# Nanobody replacements against an Oxalobacteraceae response regulator

The target was a response regulator from Oxalobacteraceae, possibly a single domain of it.

Target sequence: MTKTSFQVLVVEDNSDFLQILCEMLETLGHRPHGVSNAEDAVALLGTQPFDVLIADVQLPGMSGIDLAKIVARKAPEVRIVFSSGFGYLLTDKLDFDFVVLHKPYFLNQLKHAVEHYDSERRIVRQQ

Starting nanobody, numbered sequentially rather than by an antibody scheme: QVQLVESGGGLVQPGGSLRLSCAASGFIFSNFPMGWYRQAPGKQRELVARFFGGGLAVYADSVKGRFTISGDNAKNTVYLQMNSLKPEDTAVYYCNAFIMRSSPGFSPKQYWGQGTQVTVSS

The predicted pose of the binder on its target:
């Protein structure tokens, strides 16, 4: 698929980073929809389709991993990008495709994760 | 302590040029996104230009081709060269840094300078 403008659901509880993330996505030509928690993200999923989920792994309340499981079940075509903080290793065995962005990351890493969605980041799928 | 100090604002005629400077201290600017925002009276603050890691720069459509963001690593300073200035460019211009570190206990955070006034008036 040669889609050039993605609808991107962005879940990040840090308001400064959420603003910068959304700015970076807009700069890349995408349409971000930013929320500060997974529960609001689930609500948005009920109102429109998305092409990409970017979810902070460590969220208050429902985790980014739990959110990604919901998205993978309900909308398996959605690209799942985890935003992973300091010292966090994603060791869960997950049964869906994903990539991981390790903080800190900026425009170039974000572009690659969203637009290329490189399968070399799918460690769990090879077990 | 992170500090951003803008300078170089002033009064200029339409078609004129100004160069804004943002001296950064307390961090190495080239490791983080640096930006210029502006706020005109009664308007929301808007992004003008951002200098990302890896040397990539982006601009608001309203300034593309007229403004150039650049940096001097030795001086830890970011510049905004503003050419072909128009009355609608009149605003307070703010330097911005977004700092995100991999160390525990540090939250991603934006830092702002105090602003420098640019006035374009016939």
């Amino acid at each position: 698929m040669t889609k050039t403008s993605f609808q991107v659901l962005v879940v990040e509880d840090n308001s400064d980073f959420l603003q910068i993330l959304c700015e970076m996505l807009e700069t890349l030509g995408h349409r971000p929809h930013g929320v500060s928690n997974a529960e609001d993200a689930v609500a948005l999923l009920g109102t429109q389709p998305f092409d990409v989920l970017i979810a902070d792994v460590q969220l208050p309340g429902m985790s980014g991993i739990d959110l990604a499981k919901i998205v993978a079940r309900k909308a398996p075509e959605v690209r799942i990008v985890f935003s992973s903080g300091f010292g966090y290793l994603l060791t869960d065995k997950l049964d869906f495709d994903f990539v991981v962005l390790h903080k800190p990351y900026f425009l170039n890493q974000l572009k690659h994760a969203v637009e290329h969605y490189d399968s070399e980041r799918r460690i769990v799928r090879q077990q | 302590q992170v500090q951003l100090v803008e300078s170089g604002g002033g009064l200029v005629q339409p078609g004129g040029s100004l160069r804004l400077s943002c001296a950064a201290s307390g961090f190495i600017f080239s490791n983080f996104p640096m930006g210029w925002y502006r706020q005109a009276p009664g308007k929301q603050r808007e992004l003008v230009a951002r200098f990302f890691g890896g040397g990539l720069a982006v601009y608001a459509d309203s300034v593309k081709g007229r403004f150039t963001i650049s940096g001097d690593n030795a001086k830890n300073t970011v510049y905004l060269q503003m050419n072909s200035l128009k009355p609608e460019d009149t605003a307070v211009y703010y330097c911005n840094a977004f700092i995100m570190r991999s160390s525990p206990g540090f939250s991603p955070k934006q830092y702002w300078g105090q602003g420098t006034q640019v006035t374009v008036s016939s």

All structures and binding effects described here were computed, not measured.

## Step 1: Arg50Phe + Leu56Tyr + Pro108Leu

The predicted effect was strongly negative. In the starting design, CDR2 residues Arg50 and Leu56 formed a salt bridge with target Glu23 and packed on target Leu107, respectively, while CDR3 Pro108 met target Asn14 and Phe17. The variant had no reliable pose, so the loss of the charge pair was only one possible cause.

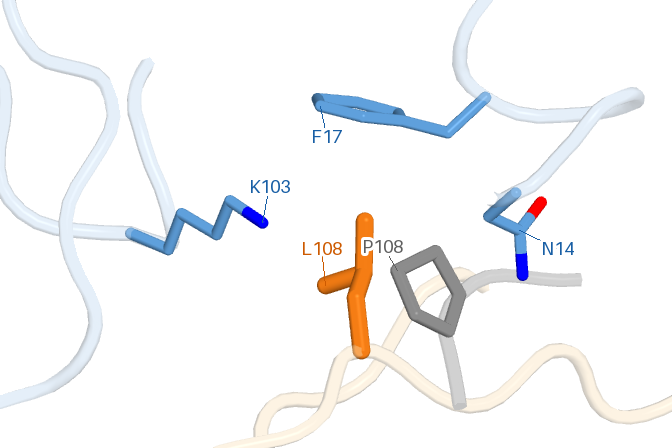
Pro108Leu near target Asn14, Phe17 and Lys103, with the old side chain gray, the new one orange and target residues blue. In every panel, a dashed line is a polar contact in that particular model; the discussion ignores those that don't recur across predictions.

## Step 2: Pro33Ala + Phe98Leu + Lys109Thr

This variant ranked far lower than the parent. CDR3 Phe98 had rested against target Phe17, Ile20 and Phe106, and CDR1 Pro33 against target Phe106, while binder Lys109 only grazed target Asp16. Smaller side chains may have underfilled this hydrophobic patch, but the complex could not be modelled with confidence.

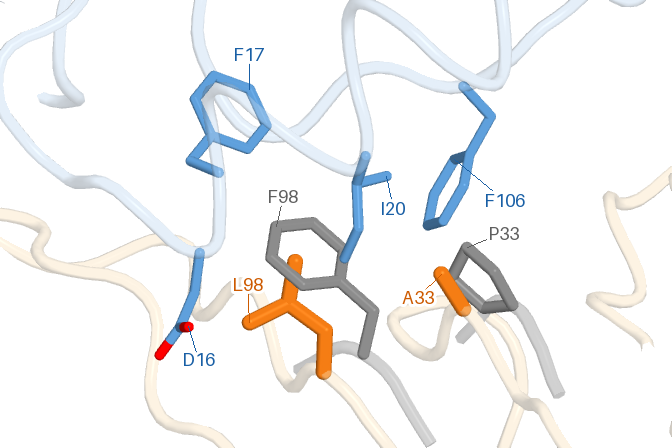
Phe98Leu and Pro33Ala with target Asp16, Phe17, Ile20 and Phe106.

## Step 3: Asn31Ile + Ser103Gly + Gln110Lys

The modelled interface deteriorated. CDR3 Lys110 made a salt bridge with target Asp16 but gave up the glutamine's hydrogen bonds to Asp16 and Gln19 and its packing on Ile20. Binder positions 31 and 103 had little contact before or after. Elsewhere, framework Tyr37 lost its hydrogen bond to target Glu23, and the new CDR2 packing apparently did not compensate.

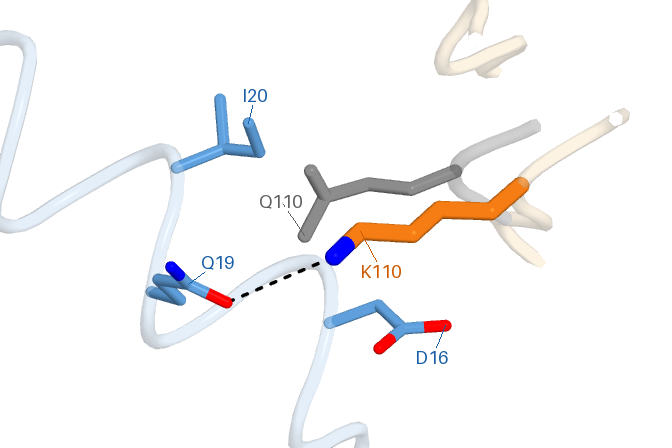
Gln110Lys with target Asp16, Gln19 and Ile20.

## Step 4: Pro33Ala + Val58Lys + Pro108Val

The predicted effect was positive, and the variant became the parent. The pose shifted, with binder Ala33 lying against target Ile20 where the proline had met target Phe106. CDR2 Lys58 exchanged the valine's packing on target Thr27 for a salt bridge with Glu26, and Val108 packed on target Asp16 and Phe17.

Binder Phe52 also gained contact with target Ile20, Glu23 and Thr27, while Phe98 left target Phe17 and Phe106. A better fit along this helix may have outweighed the losses, though no single replacement could be credited.

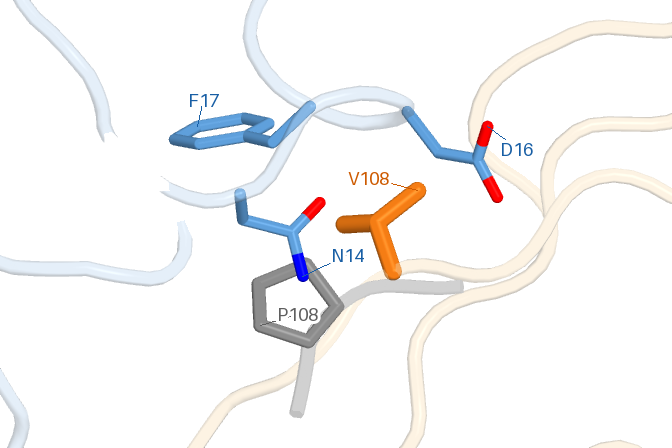
Pro108Val with target Asn14, Asp16 and Phe17.

## Step 5: Phe32Leu + Ala57Leu + Gln110Lys

This design was superior by the score and took over as parent. CDR1 Leu32 kept the phenylalanine's contacts with target Phe17 and Phe106 but no longer reached Met24. Lys110 retained hydrogen bonds to target Asp16, through the backbone, and to Gln19, unlike in step 3. Binder position 57 stayed peripheral.

New packing joined binder Phe29 to target Pro104, Arg50 to target Ile20, and Leu56 to target Leu28. The smaller leucine may have let the loops settle closer.

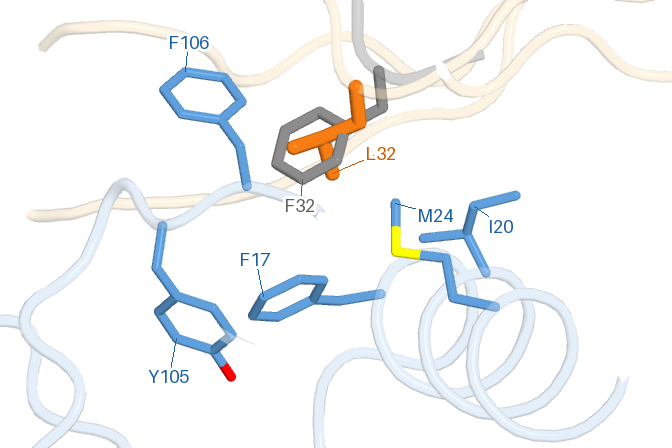
Phe32Leu with target Phe17, Ile20, Met24, Tyr105 and Phe106.

## Step 6: Phe29Trp + Arg50Leu + Phe98Tyr

The variant ranked lower than the parent. Binder Trp29 still packed on target Pro104, and the slightly more polar Tyr98 hydrogen-bonded to target Gln19. Leu50, however, kept neither the arginine's salt bridge with target Glu23 nor its packing on Ile20. That loss was the likeliest cause, even though binder Lys58 now paired with Glu23.

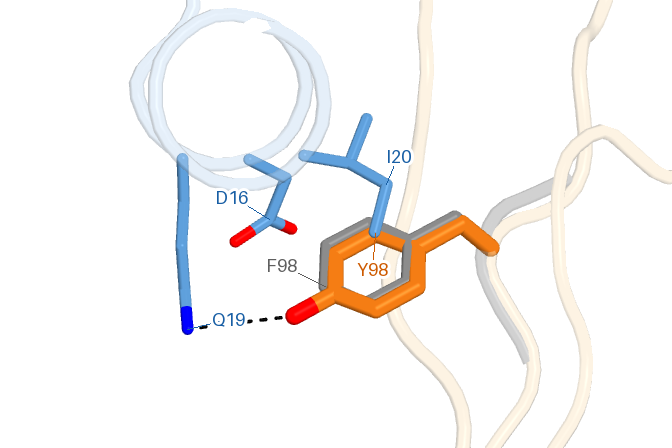
Phe98Tyr with target Asp16, Gln19 and Ile20.

## Step 7: Ala33Leu + Arg50Leu + Lys110Arg

The modelled interface deteriorated sharply. Binder Leu50 again could not pair with target Glu23, and Arg110 held target Gln19 but let go of Asp16. Leu33 stayed on target Ile20 while binder Phe52 lost that contact, possibly through crowding. Both acidic target residues thus lost a polar partner.

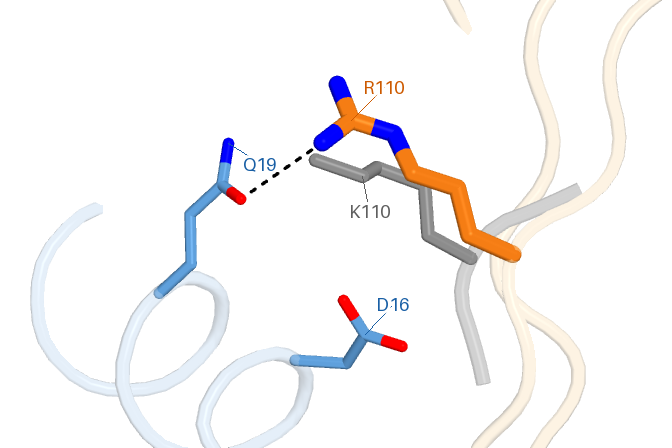
Lys110Arg with target Asp16 and Gln19.

## Step 8: Gly53Glu + Leu56Arg + Phe98Leu

By the score, this design was far inferior, and it yielded no trustworthy pose. Binder Leu56 had packed on target Thr27, Leu28 and Leu107, a largely nonpolar surface that would be expected to suit arginine poorly. Phe98Leu again removed a ring from beside target Ile20. CDR2 Gly53 had only brushed target Leu107.

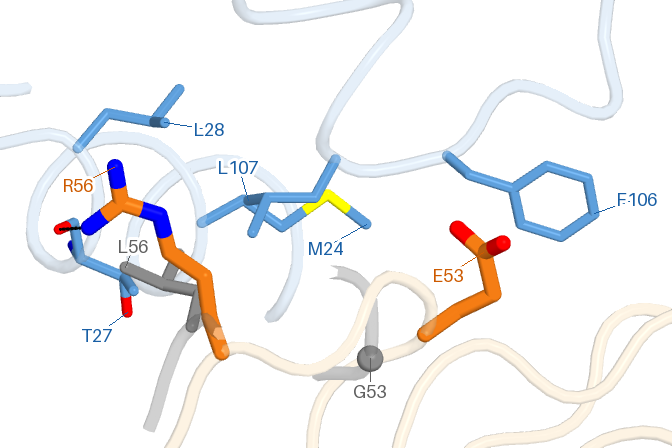
Leu56Arg and Gly53Glu with target Met24, Thr27, Leu28, Phe106 and Leu107.

## Step 9: Leu32Lys + Phe106Arg + Ser107Thr

The predicted effect was large and negative. Binder Lys32 lost the leucine's packing on target Phe17 and hardly reached target Phe106. In CDR3, Arg106 gained a hydrogen bond to the backbone of target Lys103 but also left Phe17, while binder position 107 remained marginal. Charged groups probably made poor substitutes for the nonpolar cover over that ring.

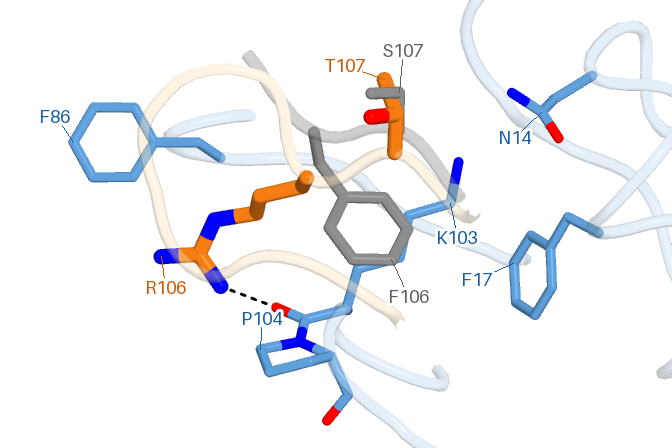
Phe106Arg and Ser107Thr with target Asn14, Phe17, Phe86, Lys103 and Pro104.

## Step 10: Leu32Gly + Arg50His + Gly53Glu

This combination ranked much lower. Without a side chain, binder Gly32 made no lasting contact. His50 offered target Glu23 a hydrogen bond in place of a salt bridge and missed Ile20, while Glu53 stayed at the margin. Binder Tyr37 gained hydrogen bonds to target Gln19 and Glu23, but these seemingly could not offset the lost packing.

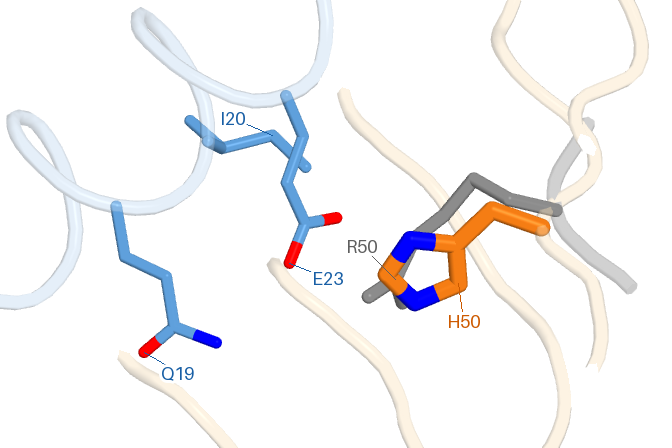
Arg50His with target Gln19, Ile20 and Glu23.

## Step 11: Arg50Glu + Phe106Asp + Val108Lys

The design was greatly inferior by the score, with no dependable pose. Given the parent's geometry, binder Glu50 would have faced the like charge of target Glu23. Asp106 and Lys108 would have brought charges to target Phe17, where nonpolar side chains had packed. Any of these could have been responsible.

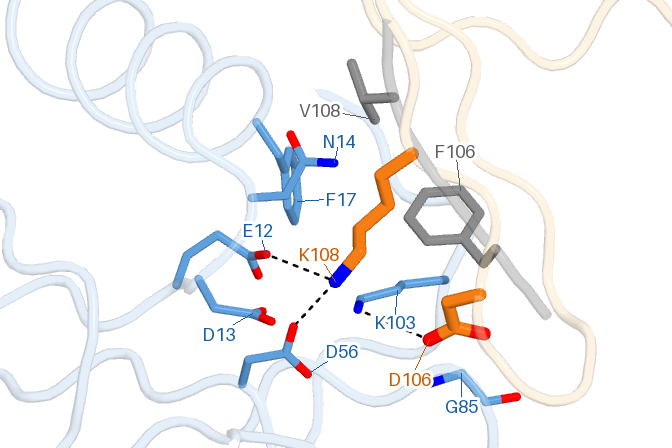
Val108Lys and Phe106Asp with target Glu12, Asp13, Asn14, Phe17, Asp56, Gly85 and Lys103.

## Step 12: Leu32Asn + Ile99Leu + Lys109Tyr

A marked deterioration of the modelled interface followed. Binder Asn32, near leucine in size but polar, lost hold of target Phe17 and Phe106, and binder Phe29 and Ser30 lost contacts too. CDR3 positions 99 and 109 made little or no contact either way, which pointed to position 32 as the likely cause.

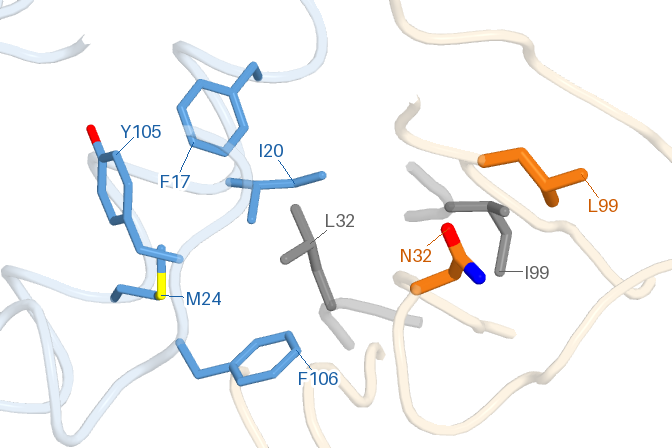
Leu32Asn and Ile99Leu with target Phe17, Ile20, Met24, Tyr105 and Phe106.

## Step 13: Leu56Ser + Phe98Thr + Val108Pro

The variant ranked far below the parent. Binder Ser56 kept only target Leu107, and Thr98 only target Ile20, losing the ring's reach to Asp16 and Gln19. Pro108 preserved the backbone hydrogen bond to target Asn14 but no longer packed on Asp16. The combined thinning of the interface plausibly explained the fall.

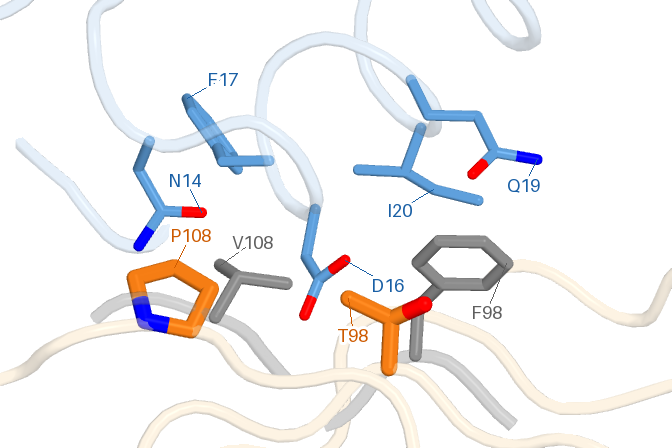
Val108Pro and Phe98Thr with target Asn14, Asp16, Phe17, Gln19 and Ile20.

## Step 14: Leu56Thr + Leu57Thr + Lys109Tyr

The modelled interface improved, making this the new parent. Binder Thr56 kept target Leu107 and released Thr27 and Leu28, much as serine had, suggesting that the other replacements mattered more in step 13. Thr57 had no stable contact, and Tyr109 merely skimmed target Asp16.

Elsewhere, binder Phe29 gained target Phe86, Ser30 moved from target Phe106 to Pro104, and Phe52 reached target Leu107, while binder Phe106 left target Lys103 and Pro104. These mixed changes did not clearly explain the gain.

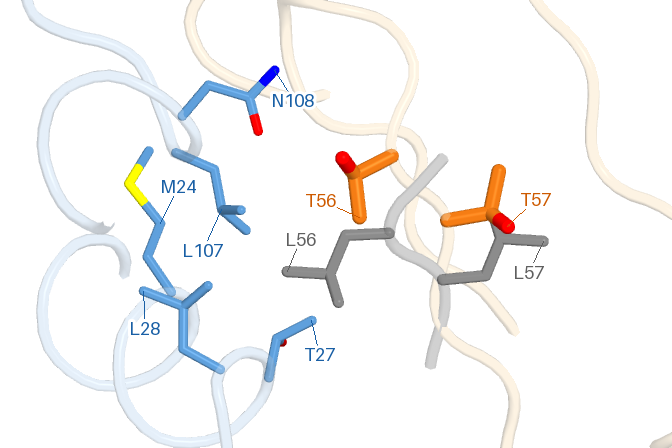
Leu56Thr and Leu57Thr with target Met24, Thr27, Leu28, Leu107 and Asn108.

## Step 15: Gly53Glu + Thr56Ile + Phe106Tyr

The predicted effect was roughly neutral, and the parent was kept. Binder Ile56 and Tyr106 preserved the packing on target Leu107 and Phe86, respectively, as expected of similar shapes. Glu53 now packed on target Phe106, and Lys58 paired with target Glu26, with no evident net benefit.

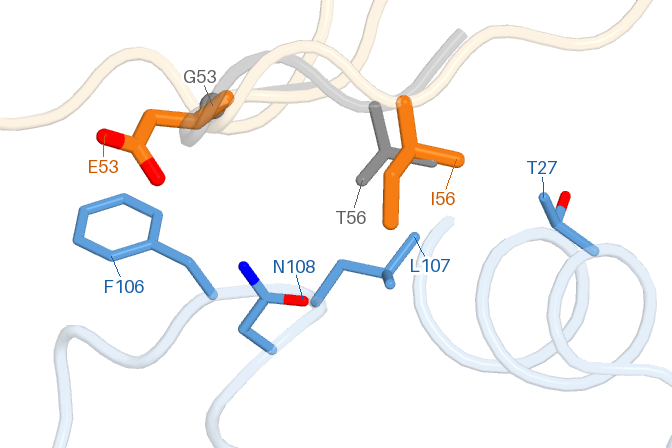
Thr56Ile and Gly53Glu with target Thr27, Phe106, Leu107 and Asn108.

## Step 16: Ser30Arg + Gly53Phe + Phe106Gln

This variant was inferior by the score. CDR1 Arg30 added a hydrogen bond to the backbone of target Pro104 and packing on target Phe106, which binder Phe53 scarcely reached. Binder Gln106 still met target Phe86. The contacts did not account for the decline, although glutamine may have been a poorer partner for that ring than an aromatic residue.

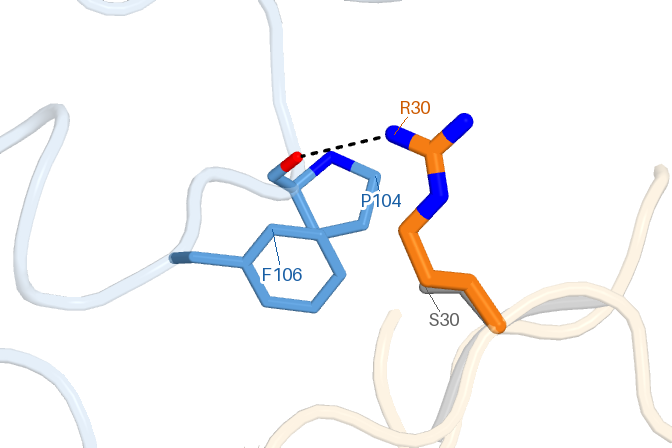
Ser30Arg with target Pro104 and Phe106.

## The resulting design

The best design came from step 14. It ranked far higher than the start and had a confidently predicted interface. It carried Phe32Leu + Pro33Ala + Leu56Thr + Ala57Thr + Val58Lys + Pro108Val + Lys109Tyr + Gln110Lys.

Final sequence: QVQLVESGGGLVQPGGSLRLSCAASGFIFSNLAMGWYRQAPGKQRELVARFFGGGTTKYADSVKGRFTISGDNAKNTVYLQMNSLKPEDTAVYYCNAFIMRSSPGFSVYKYWGQGTQVTVSS

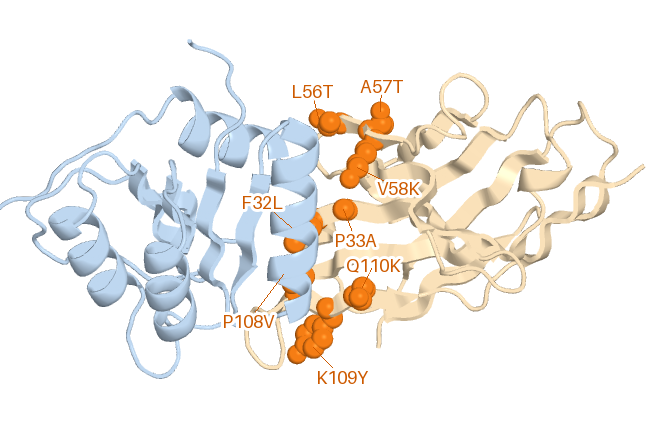
The whole final complex, with the target pale blue, the binder pale orange and side chains that differ from the start as orange spheres.

## What this target wants from a binder

The predictions favored nonpolar cover over target Phe17, Ile20 and Phe106, supplied by binder Leu32, Ala33, Phe98 and Val108. Binder Phe52 spanned the target helix from Ile20 to Thr27 and reached Leu107, where threonine or isoleucine at binder position 56 also fitted. Aromatic residues at binder positions 29 and 106 met target Phe86.

Among polar contacts, the models favored binder Arg50 paired with target Glu23, Lys110 hydrogen-bonded to target Asp16 and Gln19, and a backbone hydrogen bond from position 108 to target Asn14.

The predictions argued against replacing binder Arg50 or Phe98, putting glycine or a polar residue at position 32, and giving up the ring at binder position 106. Every design that did so ranked lower, although replacements always came in groups, so their individual effects remained inferences.